Client: The target is a DinB-like domain-containing protein from Planctomycetia.

Target sequence: MADKTLLMLLDDVRTKTLNDLKGLDEAQARWAPSNLQNSCLWHGGHSYVVTEFLTARALGREPKLPEGWLKMFSWESNPAHVSPEAWPPLETVIEALTEQLERFRKLFNSLSDEQLDAPEPGNPIRTVRYGLMHGLHDEARHSGEIKLLRKLMQRTFIVAPASPS

Starting minibinder: VPTFKNARERAEAELEQTVKNARDLVRDVRASGGKLSEEQKYRLSMIKMGLGELLMFEDGREAIRDYLAR

Backbone model:
Amino acid sequence: MADKTLLMLLDDVRTKTLNDLKGLDEAQARWAPSNLQNSCLWHGGHSYVVTEFLTARALGREPKLPEGWLKMFSWESNPAHVSPEAWPPLETVIEALTEQLERFRKLFNSLSDEQLDAPEPGNPIRTVRYGLMHGLHDEARHSGEIKLLRKLMQRTFIVAPASPS
Amino acid sequence: VPTFKNARERAEAELEQTVKNARDLVRDVRASGGKLSEEQKYRLSMIKMGLGELLMFEDGREAIRDYLAR
């Protein structure tokens, strides 16, 4: 029997990520406050890359990544070093996240408790279930950062901040 | 799959597994002439992720520090 709680979490987390991204235009997606580097676009791409990697590791498979996305969006990436022209359009990231959700729904629904409780091949001190949950947990944190960035945009857009920090 | 008494014991186990994976990768890259295949680049990325996760909390940083001081 598939883990229904894990499936519910997958749906809930990704739906929130997608809803918060879909409300942005391209300039908003790339915006970050002056002393931060990571935009909503980055958090969306990062969520794709990290969940793809952790899911692939948990199942002993190769991750499915668009060209250049590992360097651009990974846990080691530096957005300040990405030329403005290299960022994919927001719509491209939204499409990737939507496609990935569909793949992961099928995959998670296919996994039994025995398969989920088995050791993760690349890190056998973890279960497969832990590896999948870890990816969703990471995205939930980044989904929260997207929501915070949206709130900061509203305040910046309404009130032109010039406060020293 | 082991269980751990606390965060420090888990951090030590994660570090040991990460070190093992790095040693295996170095061995394999040398055996193939020193250039990384796409699969080997993926393995390197996962090693880097594991170290990065350990650096995010004190027990992980201490496990690394103690390992290097041996």

Consultant: All the structures and outcomes here are computed predictions, untested by experiment.

Client: What happens with V1L+S45R+M56F in the binder?

Consultant: This variant ranks higher and becomes the parent sequence. Binder M56 has no steady contact, whereas F56 rests against target W75. On binder helix 2, S45R trades packing on target F53 and W75 for a salt bridge with E62. V1L keeps target T127 but loses P119 and R126. The aromatic contact and the charge pair are both plausible gains, though neither is isolated.

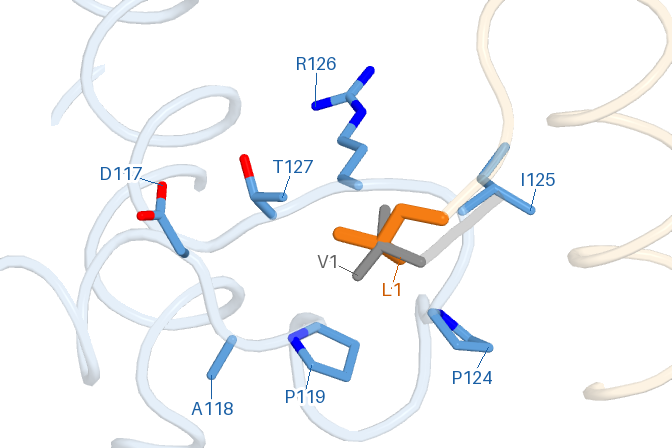
V1L near target P119, R126 and T127, with the old side chain gray, the new one orange and target residues blue. The close-ups each come from a single predicted structure, whose polar contacts are dashed; the text follows the consensus of the predictions, so the two can differ.

Client: What about E53S?

Consultant: It ranks far lower, so the parent sequence stays. Binder E53, on helix 2, forms salt bridges with target R57 and R126, hydrogen-bonds to H134 and touches W75. With serine, the binder has no reliable placement. In this background, a short, neutral side chain apparently cannot stand in for that network.

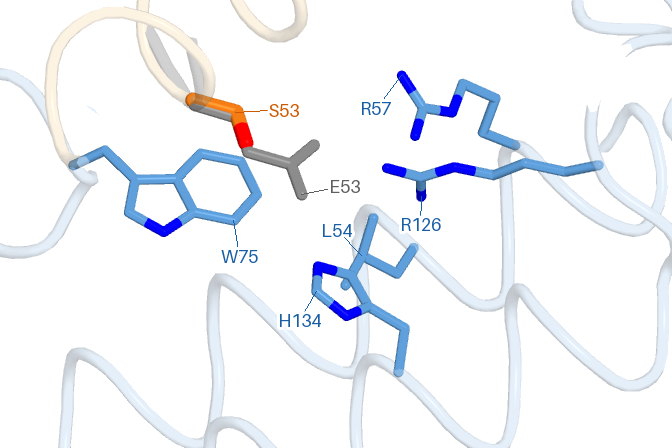
E53S laid onto the parent pose, near target R57, W75, R126 and H134.

Client: And G52I+E53S?

Consultant: That is a far better predicted binder, and the new parent sequence. Binder G52 only grazes the target, while I52 packs against target F53 and W75. The pose shifts, with binder S53 lying against target R57 and binder E14 gaining a salt bridge to that arginine. Since E53S alone does badly, G52I makes the difference, probably by providing a hydrophobic anchor. Whether serine helps in this setting is unresolved.

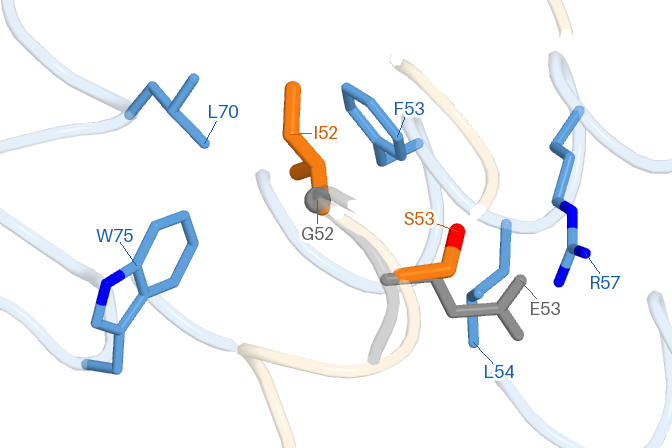
G52I+E53S near target F53, R57 and W75, with the old binder laid onto the new pose.

Client: How does L1W+Q17F+F56I fare?

Consultant: The modelled interaction gets much weaker. Binder W1 and F17 both extend their contacts along the target loop around I125. However, binder F56 now sits among target V49, V50, F53, L70, S74 and W75, and I56 reaches only W75. Losing the ring that fills this largely hydrophobic site is the likeliest cost, although the other replacements may contribute.

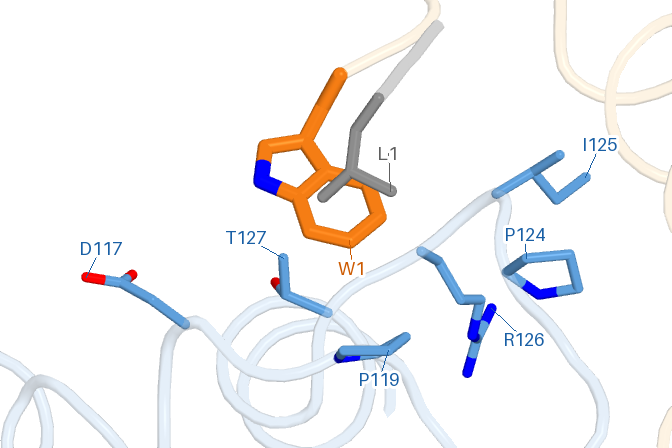
L1W beside target P119, I125, R126 and T127.

Client: What does L1F+E14F+F57W do?

Consultant: It ranks far below the parent sequence, and its pose is uncertain. E14F removes the helix 1 carboxylate that pairs with target R57 and R126. F57W enlarges a loop residue seated against target L54, H134 and D138, and L1F alters the terminal residue touching target I125 and T127. Lost charge pairing or crowding could be responsible.

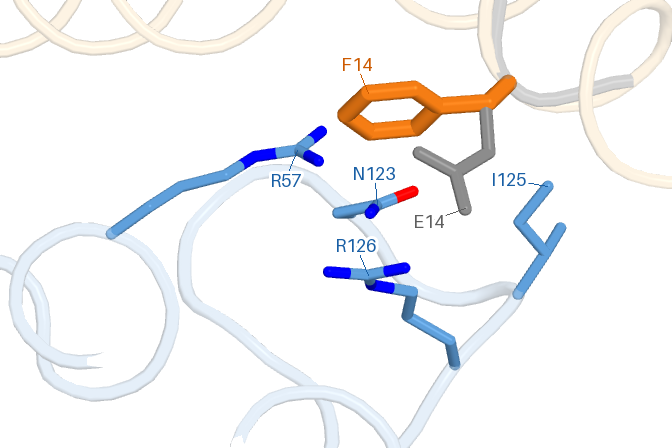
E14F laid onto the parent pose, near target R57, I125 and R126.

Client: And L1S+M46W?

Consultant: This is a much poorer predicted binder, with no dependable docking arrangement. L1S removes a hydrophobic side chain from beside target I125 and T127. Binder M46, on helix 2, lies against target R57 and G60, where rigid tryptophan may fit less easily than flexible methionine. The two effects cannot be separated.

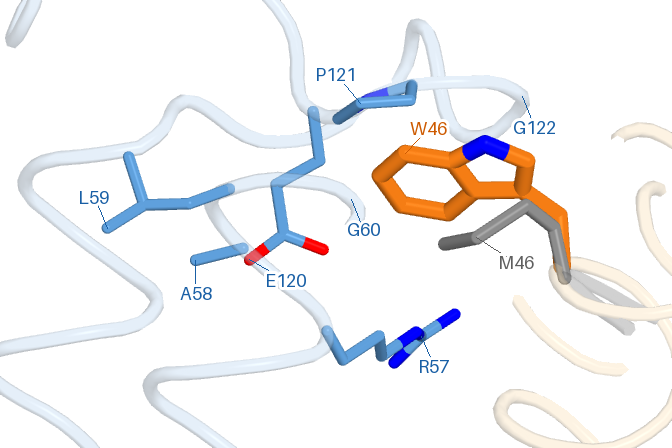
M46W laid onto the parent pose, near target R57, G60 and G122.

Client: How about R10W+E14Y?

Consultant: The variant ranks much lower. In the parent sequence, binder R10 hydrogen-bonds to and leans on target Y130, while binder E14 pairs with target R57 and R126. With aromatics at both helix 1 positions, no trustworthy pose emerges. Both aromatic replacements of E14 appear in poor variants, which suggests that its charge matters without proving it.

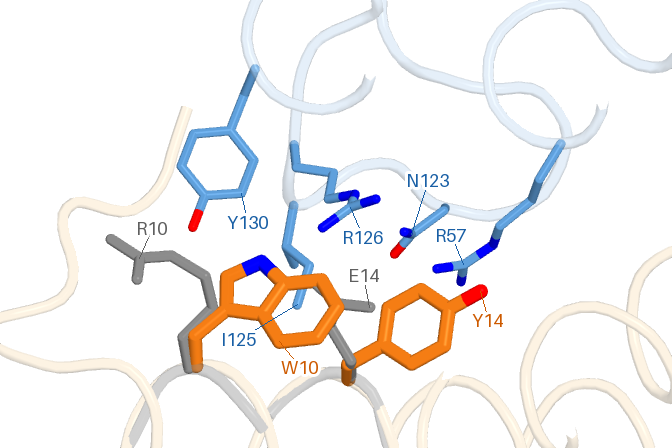
R10W+E14Y laid onto the parent pose, near target R57, R126 and Y130.

Client: What is the effect of F57A?

Consultant: The modelled interaction gets weaker. Binder F57 reaches from the loop after helix 2 to target L54, H134 and D138, while alanine holds no steady contact. As this is a single replacement, the ring's packing very likely contributes to the interface.

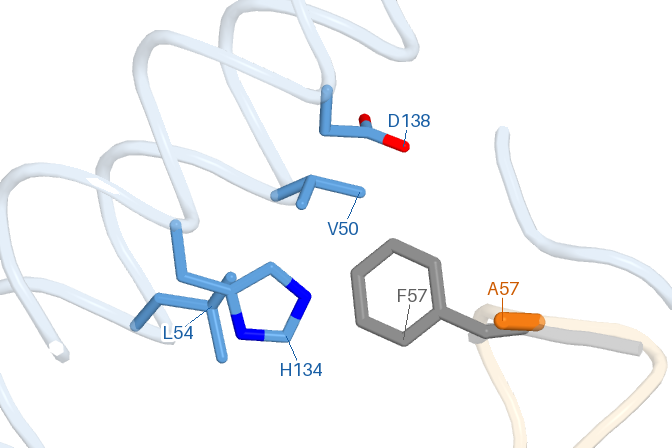
F57A beside target V50, L54, H134 and D138.

Client: And R10K+Y42E+M49S?

Consultant: It is a far poorer predicted binder and cannot be placed with confidence. In the parent sequence, binder M49 covers target F53, A56 and R57, which serine is probably too small and polar to do. The other replacements alter the residues touching target Y130 and G60, so the blame may be shared.

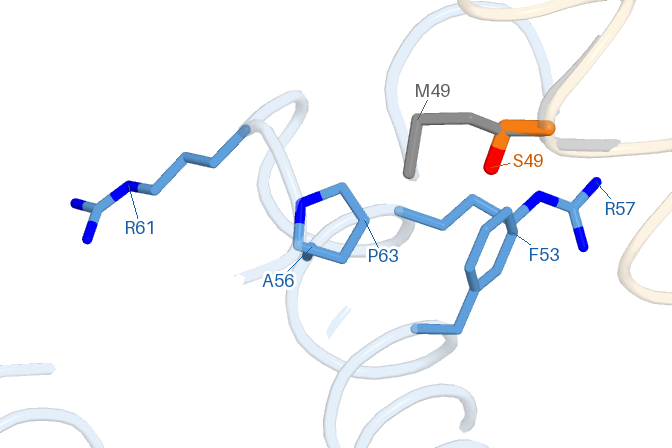
M49S laid onto the parent pose, near target F53, A56, R57 and P63.

Client: What happens with G50N?

Consultant: The modelled interaction gets stronger, and this becomes the parent sequence. Binder G50, on helix 2, only brushes target R57. Asparagine hydrogen-bonds to the target's G122 backbone and to N123 and R126. An amide can both donate and accept hydrogen bonds, which seems to suit this loop. Binder E14, Q17 and M46 also gain contacts there, although E14 loses its salt bridge to target R57.

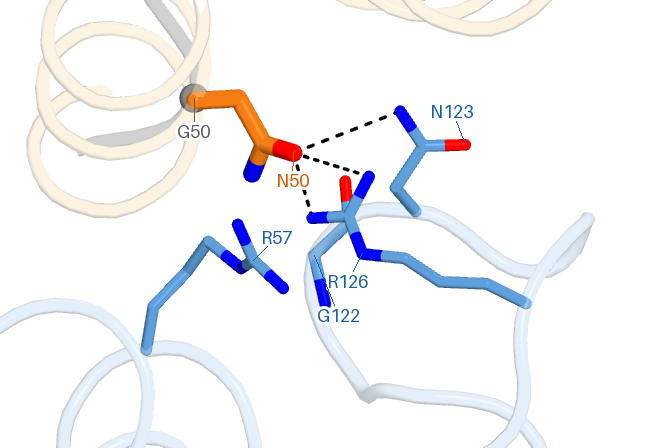
G50N among target R57, G122, N123 and R126.

Client: How does M46S compare?

Consultant: It ranks lower. Binder M46 spans target R57, G60 and G122, whereas serine scarcely reaches G122. The position appears to need enough length to bridge the two target segments.

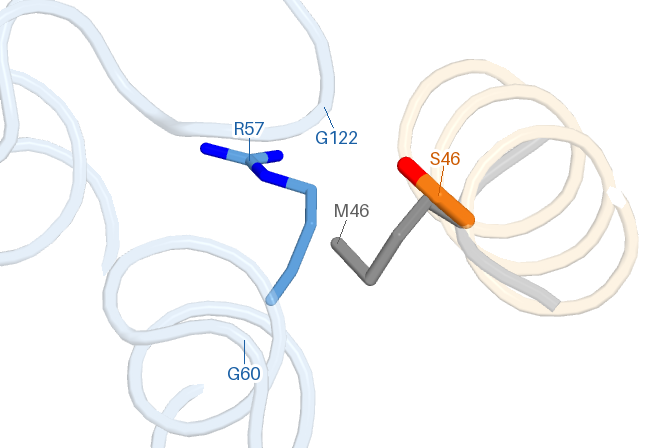
M46S near target R57, G60 and G122.

Client: What about I52L+L55P?

Consultant: That gives a much poorer predicted binder, with an unresolved pose. Binder I52 and L55 both rest on target W75, and I52 also meets target F53. Proline lacks the backbone NH used in helical hydrogen bonding and may distort the end of helix 2, though the altered branching at binder position 52 could matter too.

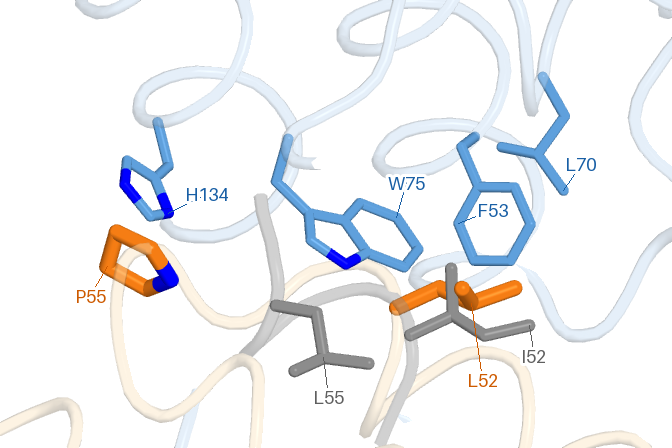
I52L+L55P laid onto the parent pose, near target F53, L70 and W75.

Client: And T18R?

Consultant: The modelled interaction becomes far weaker. Binder T18, on helix 1, makes only glancing contact with target N123. Arginine brings a positive charge close to target R57, so repulsion is a likely cause. Binder E14 and Q17 also lose their contacts with target N123, and binder M46 leaves target G122.

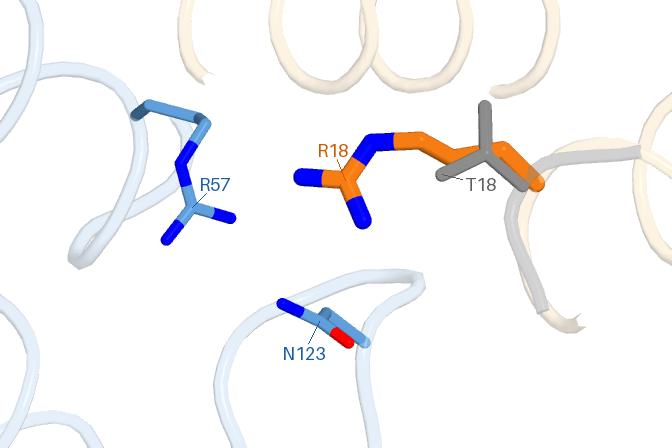
T18R beside target R57 and N123.

Client: What does R10V+R61I in the binder do?

Consultant: It ranks far lower. Binder V10 still touches target Y130 but cannot make arginine's hydrogen bond. On binder helix 3, R61I preserves packing against target W75. Elsewhere, contacts with target N123 disappear while others form with P119 and I125. The missing hydrogen bonds may matter, but the contacts do not clearly explain so large a drop.

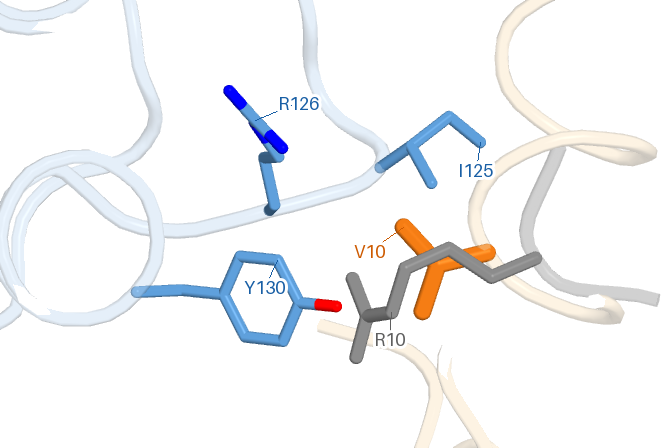
R10V near target I125, R126 and Y130.

Client: How does I52F fare?

Consultant: It is a poorer predicted binder. Phenylalanine keeps isoleucine's contacts with target F53 and W75 and adds L70, so lost contacts are not the explanation. Perhaps the larger ring fits less comfortably next to binder F56, which uses the same patch.

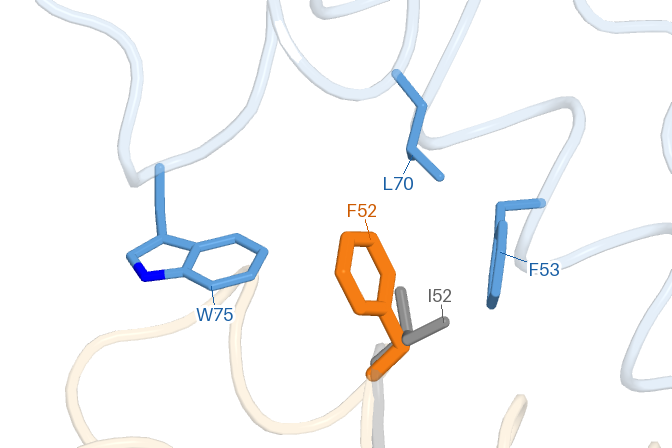
I52F beside target F53, L70 and W75.

Client: And K41R+Y42K+F57D?

Consultant: This variant ranks much lower. Binder position 41 has no steady contact either way, and Y42K loosens the contact with target G60. F57D gives up packing on target V50, L54, H134 and D138, leaving an aspartate that just grazes H134. That loss is consistent with F57A, and a negative charge may also suit this site badly, but the replacements are not separated here.

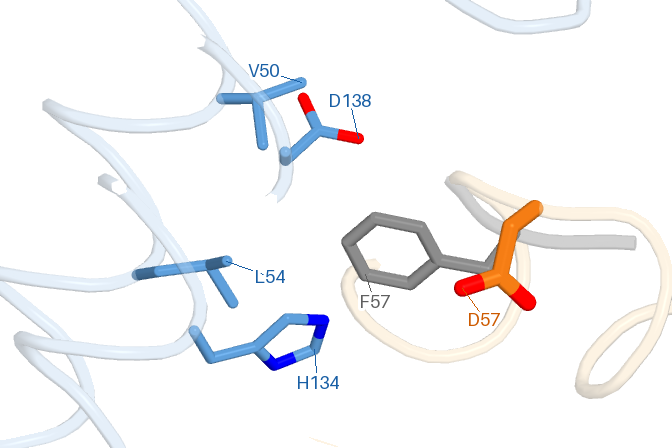
F57D near target V50, L54, H134 and D138.

Client: What about M46R+K48A+F57E?

Consultant: The modelled interaction gets weaker, and the parent sequence stays. Binder R46 still lies against target R57 and G60 and adds hydrogen bonds to the backbones of R57 and P121. Binder position 48 has no steady contact before or after. F57E gains a hydrogen bond to target H134, but abandons V50 and L54 and puts a like charge near D138. Those costs plausibly outweigh the new bonds.

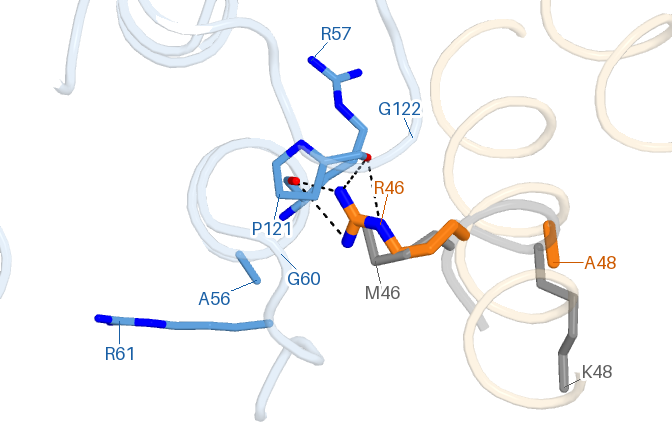
M46R+K48A with target R57, G60, P121 and G122.

Client: Which design is best overall?

Consultant: The one carrying V1L+S45R+G50N+G52I+E53S+M56F. It ranks far higher than the starting design, and its interface is predicted with confidence.

Final sequence: LPTFKNARERAEAELEQTVKNARDLVRDVRASGGKLSEEQKYRLRMIKMNLISLLFFEDGREAIRDYLAR

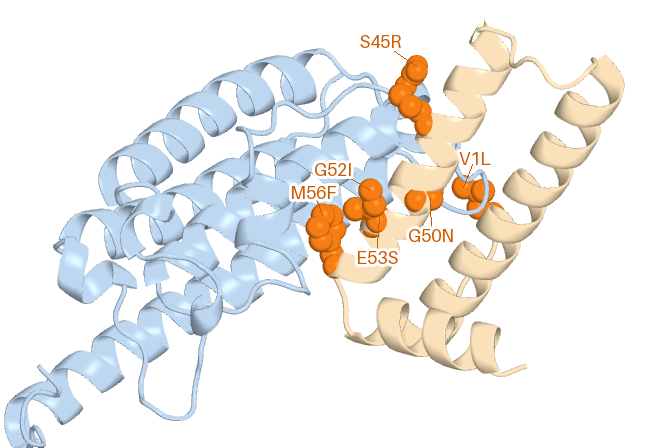
The whole final complex, with the target pale blue, the binder pale orange and side chains that differ from the start as orange spheres.

Client: What does this target want from a binder?

Consultant: The predictions favor a hydrophobic cluster at the end of binder helix 2 and in the following loop, covering target V50, F53, L54, L70 and W75. On the binder, that means isoleucine over glycine or phenylalanine at 52, and phenylalanine at 57. Binder F56, L55 and M49 also carry this packing, though their support comes from combined replacements. Binder position 46 does better with long methionine than with serine.

Around that cluster, the predictions favor matched polar groups. The clearest is binder N50, whose amide bonds to the target loop at G122, N123 and R126. Less directly supported are an acid at binder 14 facing target R126, and arginines at binder 10 and 45 facing target Y130 and E62, respectively.

They disfavor a positive charge at binder 18 near target R57, small or acidic residues at binder 57, and probably proline in helix 2. Serine at binder 53 is tolerated with I52 but not with G52, so a replacement has to be judged alongside its neighbors. Extra aromatic bulk is no general remedy, since a variant can touch more of this target and still be a poorer predicted binder.